Engineer: A glutamate on one strand of the Rho-binding antiterminator from Gammaproteobacteria sits amid the residues our nanobody faces, and I want to understand that site.

The target reads: MKAYKPIPCMLHEQYEFAALKMRYIELVWLDEGGTERSIKVKPIDLFAKQGAEYLKGKTPAGEICLLRLDQIKSPVWAESGEPLLGSRD

The starting nanobody reads: QVQLQESGGGLVQAGGSLRLSCAASGRALSDYIIGWFRQAPGKEREFVTAITWSGRRTNYADSVKGRFTISRDNAKNTAYLQMNSLKPEDTAVYYCAGSEEGPLSPEESYAYWGQGTQVTVSS

The predicted pose of the binder on its target:
């Protein structure tokens, strides 16, 4: 696991807003092997653990996923396709 | 559970164009990544293209890049495959497939499949 790299504050606020408003985001996740995965998720919580920050989200199928914030790429609002603010790659 | 139905296949001359549609029922198309795969006689089914939920990201097989365009209209619950500059090598049964997550190109990512529509490109 690579060392955690904090994300921009504006992007963190966008994830908090998504969780508060129960909005879906579409994102790309890099797994441990470097494989890119496209995921649609509704954030339900953000939290810190052991020096890293995490998004807890729920997929449309109801599955719970836990994503380290610095491993999320290209987050966009699922409805519009617009990038989340602060989400430069 | 989503049901997918392809339409728009047929016979077309080389150099021609054809547009395939994939209509979803049972669940909203917006819940799925949509992929197109094809299978020629005697060959394994191969990836053609895919599009994410919002349409923001797409992926194309090298063999169709520049000639085929995937799109989706979530309000109409339909995805499309525009096929231009068709070649005899494009002759195959084309399948629409749905997935709840990526990766986009492996067939194993896709849990839901239509029954297929035949495309035949004559020389």
């Amino acid at each position: 696991m690579k060392a955690y790299k904090p994300i921009p504050c504006m992007l963190h606020e966008q994830y908090e807003f998504a969780a508060l408003k129960m909005r879906y985001i579409e994102l790309v996740w890099l797994d441990e092997g470097g494989t890119e995965r496209s995921i649609k998720v509704k954030p339900i919580d953000l939290f810190a653990k052991q020096g890293a920050e995490y998004l807890k989200g729920k997929t449309p199928a109801g599955e719970i996923c836990l994503l380290r914030l610095d491993q999320i790429k290209s987050p966009v609002w699922a409805e519009s396709g617009e990038p989340l603010l602060g989400s430069r790659d | 559970q989503v049901q997918l139905q392809e339409s728009g296949g047929g016979l077309v001359q080389a150099g021609g164009s054809l547009r395939l549609s994939c209509a979803a029922s049972g669940r909203a198309l917006s819940d799925y990544i949509i992929g197109w795969f094809r299978q020629a006689p005697g060959k394994e089914r191969e990836f053609v293209t895919a599009i994410t939920w919002s349409g923001r990201r797409t992926n194309y097989a090298d063999s169709v890049k520049g000639r085929f365009t995937i799109s989706r209209d979530n309000a109409k619950n339909t995805a499309y495959l525009q096929m231009n500059s068709l070649k005899p090598e494009d002759t195959a049964v084309y399948y629409c497939a749905g997935s709840e997550e990526g990766p986009l190109s492996p067939e194993e990512s896709y849990a839901y499949w239509g029954q297929g529509t035949q495309v035949t490109v004559s020389s």

Analyst: That is the target's Glu26, which meets the binder's CDR2 loop, with numbering running sequentially along each chain. Every structure and binding outcome here is computed by a model rather than measured. Each step swaps one binder residue and is compared with the reference, the best design so far.

Engineer: In CDR2, Trp53 lies against target Glu26, Ser38, Ile39 and Lys40. Describe how p.Trp53Pro binds compared with the reference.

Analyst: It is predicted to bind more weakly, and the model cannot place it reliably. Proline probably covers too little of that patch, and it also constrains the loop's backbone.

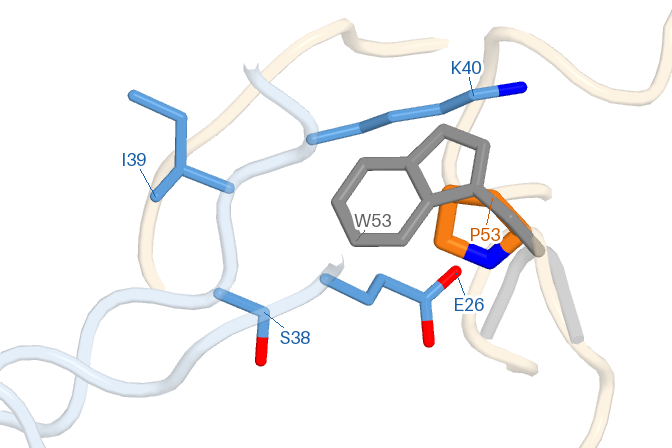
The p.Trp53Pro swap by Glu26, Ser38, Ile39 and Lys40, with the old side chain gray, the new one orange and target residues blue. Dashes in these pictures mark polar contacts in a single prediction; the description keeps to bonds found in a majority of the models.

Engineer: Next door, Thr52 touches target Glu26 and hydrogen-bonds to it. Would p.Thr52Ser bind any differently?

Analyst: Yes, more weakly in the prediction, with an uncertain pose. Serine keeps the hydroxyl, so threonine's methyl may help by packing or by holding that hydroxyl in position.

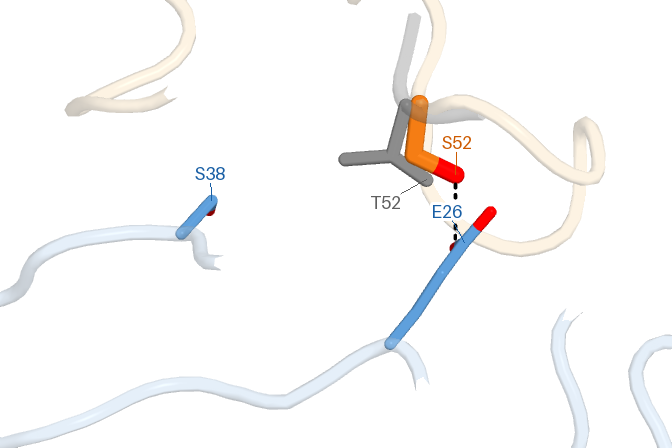
The p.Thr52Ser swap beside target Glu26 and Ser38.

Engineer: In CDR3, Gly102 makes a backbone-to-backbone hydrogen bond with target Ser38. Should I expect p.Gly102Leu to leave binding intact, or change it?

Analyst: Expect a change for the worse. No dependable pose emerges, but backbones this close may leave no room for a leucine.

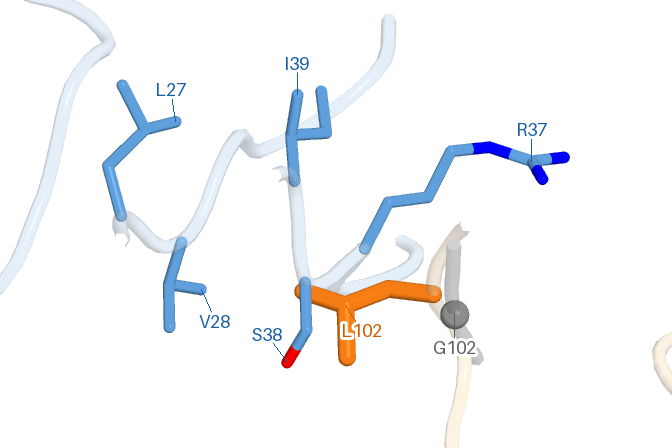
The p.Gly102Leu variant overlaid on the earlier pose, near target Val28, Arg37, Ser38 and Ile39.

Engineer: What's the verdict on p.Gly102Tyr, at that same contact with target Ser38?

Analyst: Unfavorable: weaker predicted binding, again without a trustworthy pose. A ring and hydroxyl offer different chemistry, but plausibly the same crowding.

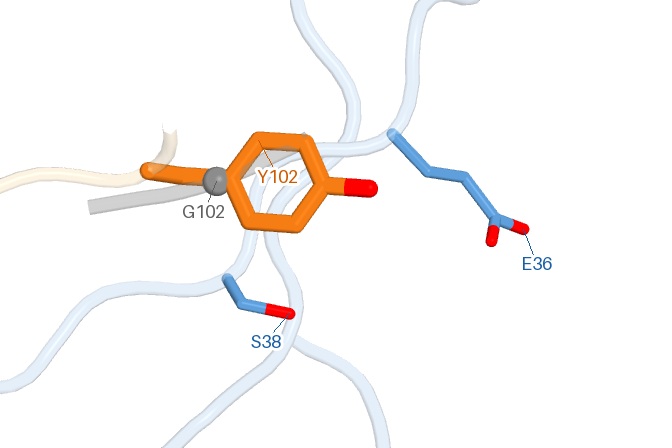
The p.Gly102Tyr swap near target Glu36 and Ser38.

Engineer: Back to Thr52 and its hydrogen bond to target Glu26. Is p.Thr52Asn tighter, looser or the same?

Analyst: Looser, the model says, and its placement is unclear. Asparagine can donate a hydrogen bond too, so together with serine it suggests that threonine's branched shape matters as well as its polarity.

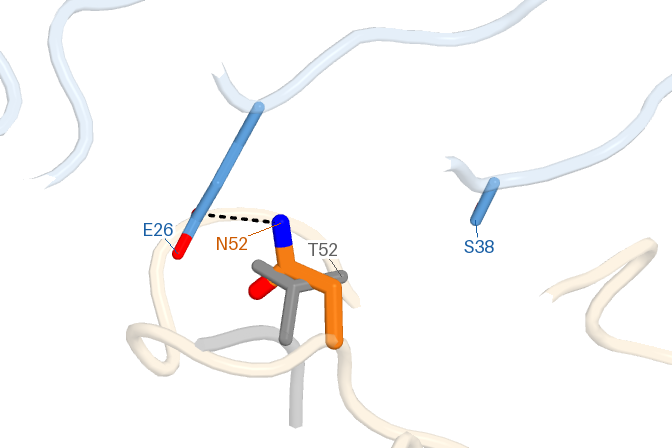
The p.Thr52Asn swap beside target Glu26 and Ser38.

Engineer: Arg56, in CDR2, rests on target Val76 and Pro83 and hydrogen-bonds to the backbone of target Gly81. Does p.Arg56Leu outperform the reference?

Analyst: No, it is predicted to underperform, with no settled pose. Leucine could in principle suit those nonpolar neighbors, but its forked side chain may fit them awkwardly.

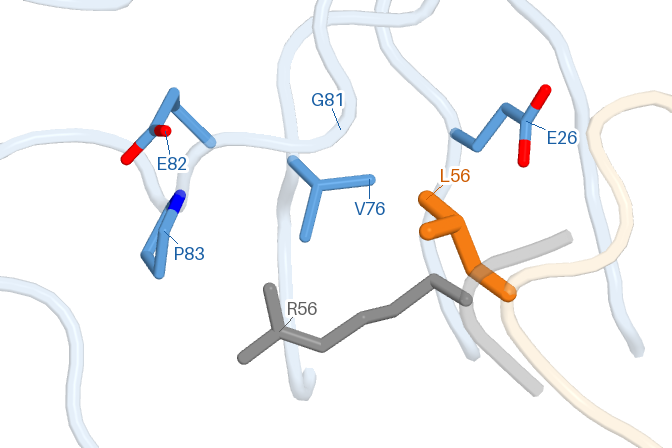
The p.Arg56Leu swap near target Val76, Gly81 and Pro83.

Engineer: Describe how p.Gly102Asn binds, replacing the glycine that pairs with target Ser38.

Analyst: More weakly than the reference, by the prediction, and the pose is doubtful. Aliphatic, aromatic and small polar replacements all lose, so I infer a need for glycine's tiny size or its backbone freedom.

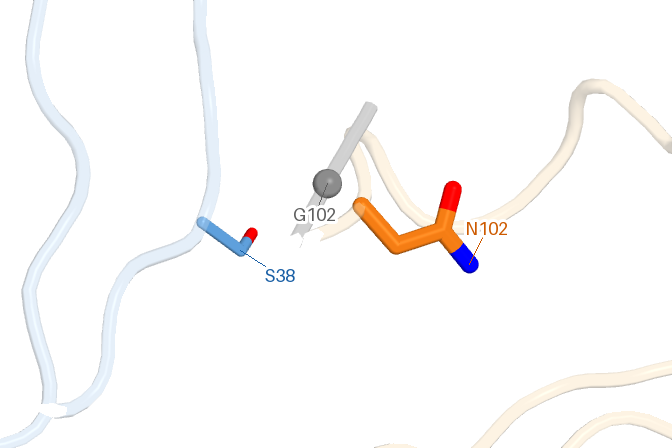
The p.Gly102Asn swap beside target Ser38.

Engineer: Ile33, in CDR1, only grazes target Ser38. Would p.Ile33Tyr make a difference?

Analyst: Yes, computed binding is weaker, and the complex is poorly defined. A light contact need not mean spare room, and the larger ring may crowd the target or neighboring binder loops.

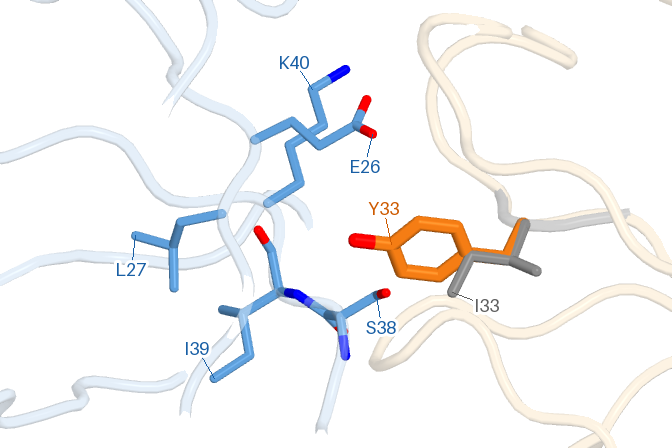
The p.Ile33Tyr variant overlaid on the earlier pose, near target Glu26, Ser38 and Lys40.

Engineer: Arg57, in CDR2, leans on target Val28 and forms a salt bridge with target Glu36. Should I expect p.Arg57Ile to preserve binding, or change it?

Analyst: Expect it to worsen, though the model offers no firm pose. Isoleucine lacks both the reach and the positive charge that probably suit a valine flanked by acidic residues.

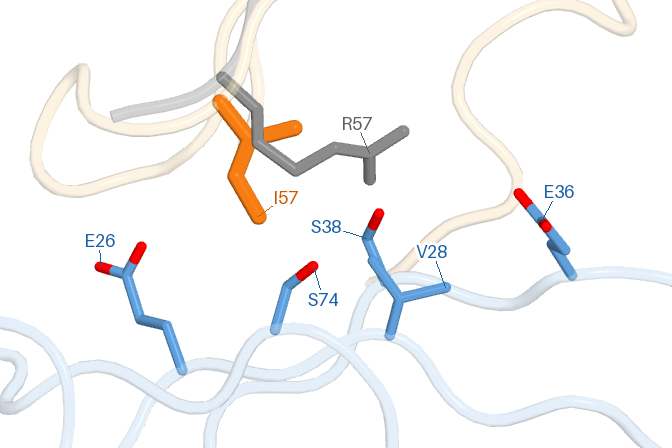
The p.Arg57Ile swap near target Glu26, Val28 and Glu36.

Engineer: Glu100, in CDR3, just brushes target Ala61. What's the verdict on p.Glu100Asp?

Analyst: Favorable: stronger predicted binding, so this becomes the reference. Aspartate keeps the charge on a shorter side chain and brushes the same alanine, so the contacts don't explain the gain.

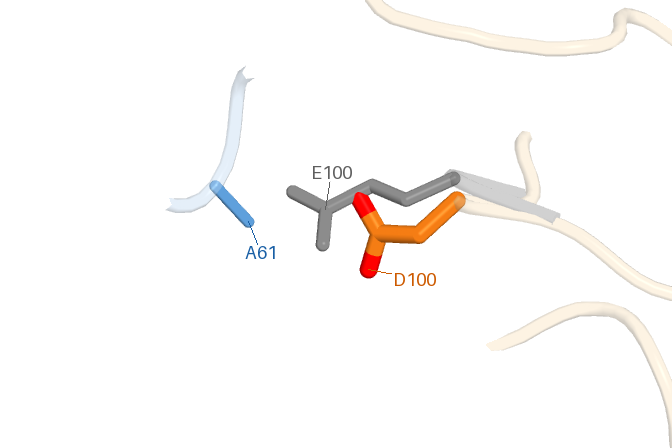
The p.Glu100Asp swap near target Ala61.

Engineer: Ser54, in CDR2, hydrogen-bonds to target Glu26 through both backbone and side chain, and touches target Ala78. Tighter, looser or the same for p.Ser54Asn?

Analyst: Much looser in the prediction, with no reliable placement. Serine's short hydroxyl arm likely lets both bonds reach the glutamate at once, an arrangement a bulkier amide could upset.

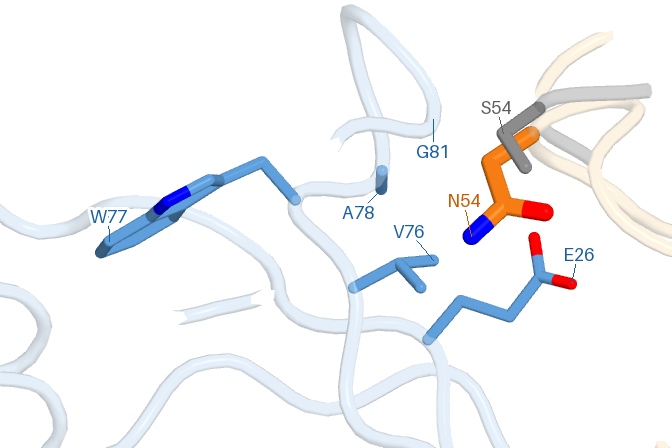
The p.Ser54Asn variant overlaid on the earlier pose, near target Glu26, Val76 and Ala78.

Engineer: Arg56 now lies against target Val76, Gly81 and Pro83, still bonded to that glycine's backbone. Does p.Arg56Ala outperform the reference?

Analyst: Yes, it is predicted to, and the swap is kept alongside Asp100. Alanine only skims target Glu26, Val76 and Gly81, so arginine's hydrogen bond appears dispensable. Since leucine lost on the earlier reference, the benefit may come from smallness, letting CDR2 settle without immobilizing a long, flexible side chain.

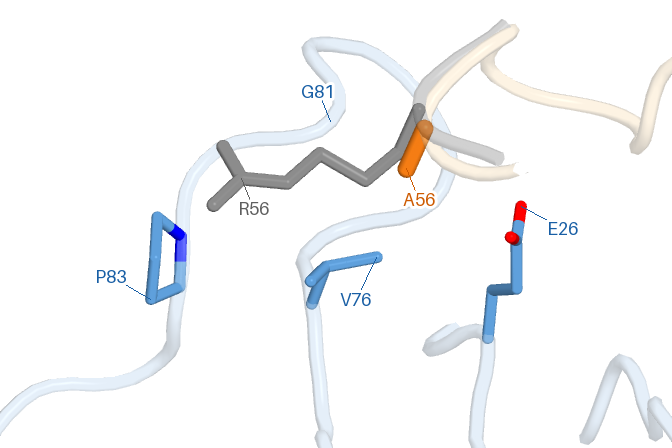
The p.Arg56Ala swap near target Glu26, Val76, Gly81 and Pro83.

Engineer: Pro103, in CDR3, sits against target Thr35 and Arg37. Describe how p.Pro103Thr binds compared with the reference.

Analyst: It is modelled as binding more weakly. Threonine keeps no lasting contact with the target, although binder Trp53 gains a backbone hydrogen bond to target Glu26. Proline's ring probably supplies both a packing surface and a useful bend after Gly102.

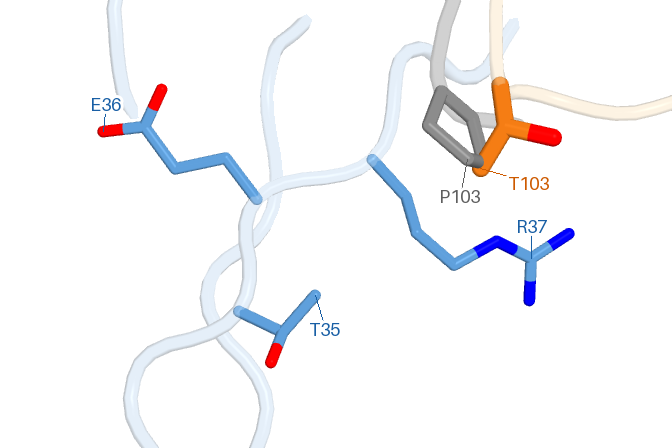
The p.Pro103Thr swap near target Thr35, Glu36 and Arg37.

Engineer: Its neighbor Leu104 makes only glancing contact with target Ser38. Would p.Leu104Gln bind any differently?

Analyst: Yes, far more weakly according to the model, which finds no convincing pose. So faint a contact doesn't account for that. Perhaps leucine's nonpolar bulk supports the fold of CDR3.

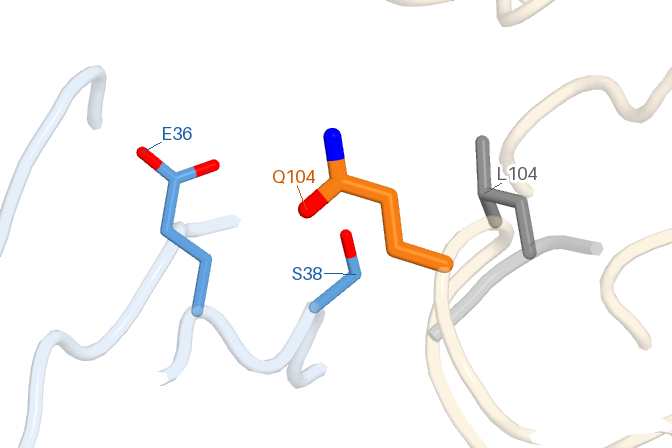
The p.Leu104Gln swap near target Glu36 and Ser38.

Engineer: In the current reference, Arg57 rests on target Val28 without the earlier salt bridge. Should I expect p.Arg57Leu to leave binding intact, or change it?

Analyst: Expect a large change for the worse, with the pose unresolved. Both nonpolar replacements lose, and the salt bridge cannot be the whole reason. Arginine's length, or its general attraction to this acidic area, may be what counts.

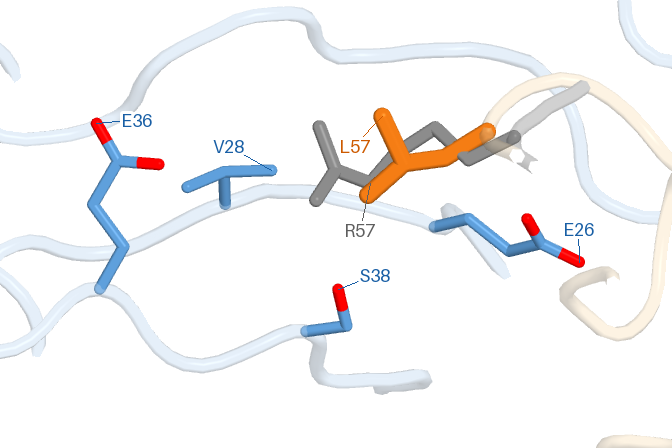
The p.Arg57Leu swap near target Glu26, Val28 and Glu36.

Engineer: What's the verdict on p.Ser54Arg, where serine bonds to target Glu26 and touches target Ala78?

Analyst: Strongly unfavorable: much weaker predicted binding, and no credible pose. A positive charge might seem to suit glutamate, but arginine, like asparagine, is probably too large for this spot.

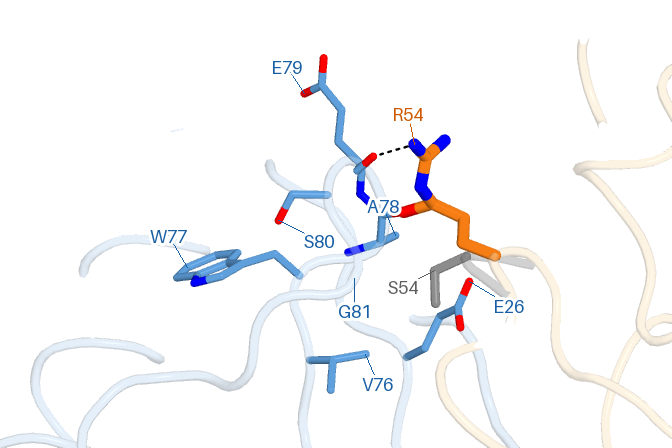
The p.Ser54Arg swap near target Glu26, Ala78 and Glu79.

Engineer: Trp53 still covers target Glu26, Ser38, Ile39 and Lys40. Tighter, looser or the same for p.Trp53Phe?

Analyst: Much tighter, as predicted, and it becomes the reference. Phenylalanine covers the same residues and adds a backbone hydrogen bond to target Glu26. Elsewhere, binder Asp31 gains a salt bridge with target Lys40, binder Ile33 settles against target Ser38, and binder Glu101 against target Ile39.

That backbone bond also appeared with p.Pro103Thr, so it is unlikely to explain the gain alone. I infer that the smaller ring keeps the flat surface proline lacked while letting all the loops seat more closely.

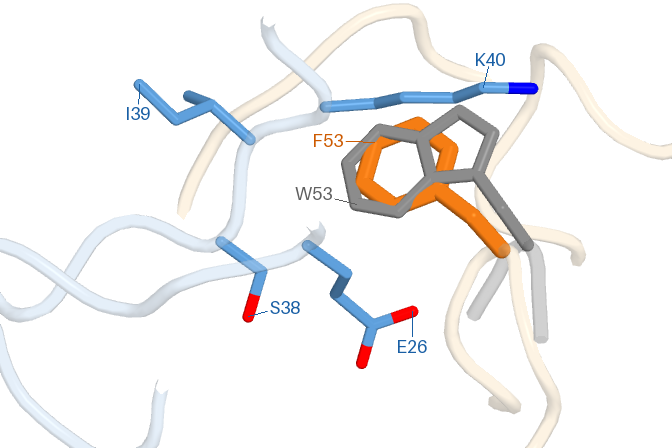
The p.Trp53Phe swap by target Glu26, Ser38, Ile39 and Lys40.

Engineer: Pro106, in CDR3, has no persistent contact with the target. Does p.Pro106Ala outperform the reference?

Analyst: No, they are predicted to perform about alike, so proline stays. Alanine has no persistent contact either, and binder Ile33 loses its packing against target Ser38 at no evident cost. Unlike Pro103, this proline seems to matter little to the interface.

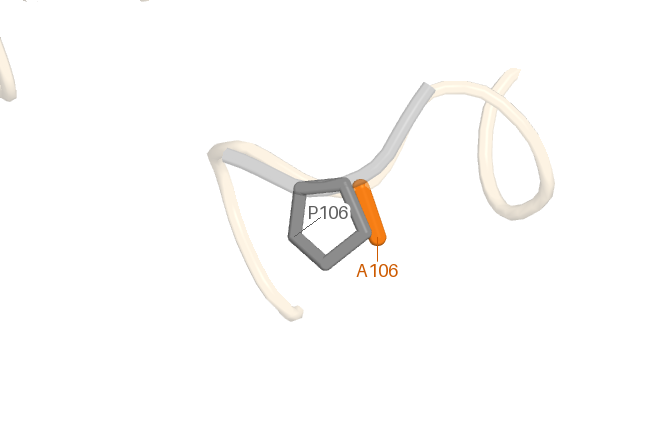
The p.Pro106Ala swap, with no target residue near enough to draw.

Engineer: Glu101, in CDR3, lies against target Ile39. Describe how p.Glu101Ser binds compared with the reference.

Analyst: It is predicted to bind more tightly, and the swap is kept. Serine maintains the contact with target Ile39, while binder Ile33 loses its packing on target Ser38. Removing a charge from beside a nonpolar side chain may lower the cost of shedding water there.

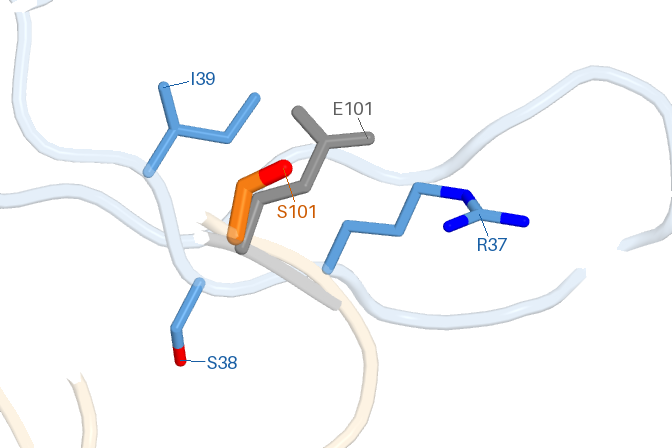
The p.Glu101Ser swap near target Arg37, Ser38 and Ile39.

Engineer: Which design comes out best overall?

Analyst: The one carrying p.Trp53Phe + p.Arg56Ala + p.Glu100Asp + p.Glu101Ser. It is predicted to bind far better than the starting nanobody, and its interface is modelled with confidence.

Its sequence is: QVQLQESGGGLVQAGGSLRLSCAASGRALSDYIIGWFRQAPGKEREFVTAITFSGARTNYADSVKGRFTISRDNAKNTAYLQMNSLKPEDTAVYYCAGSDSGPLSPEESYAYWGQGTQVTVSS

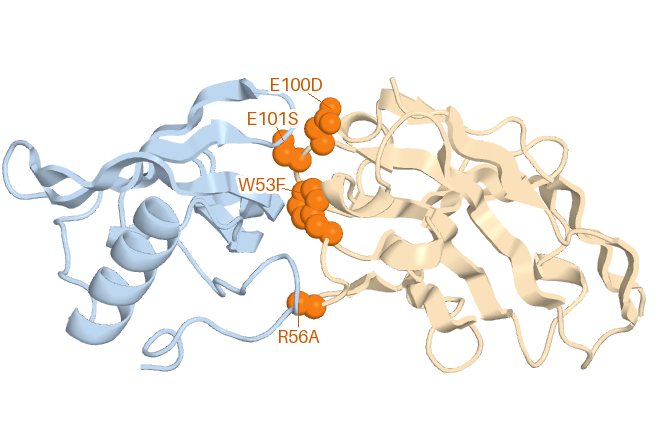
The whole final complex, with the target pale blue, the binder pale orange and side chains that differ from the start as orange spheres.

Engineer: So what does this target want from a binder?

Analyst: The predictions favor a close fit to its strands. Target Glu26 takes hydrogen bonds from the binder's Thr52, Ser54 and the backbone of Phe53, whose modest aromatic ring also covers target Ser38, Ile39 and Lys40. That lysine is held by the backbone of binder Ser30 and the negative charge of binder Asp31. In CDR3, Gly102 pairs with the backbone of target Ser38, and Pro103 rests on target Thr35 and Arg37.

Around that core, they favor a small residue at binder position 56 by target Val76, arginine at 57 over target Val28, and a small, uncharged residue at 101 by target Ile39. They also prefer aspartate at 100 and leucine at 104, for reasons the contacts leave open.

They disfavor added bulk at binder positions 33, 54 and 102, giving up Thr52 or Pro103, proline at 53, and branched nonpolar residues at 56 or 57. Each kept swap shortens a side chain, but the losses with serine at 52 and proline at 53 suggest that trimming helps only while the shape that fits the target survives.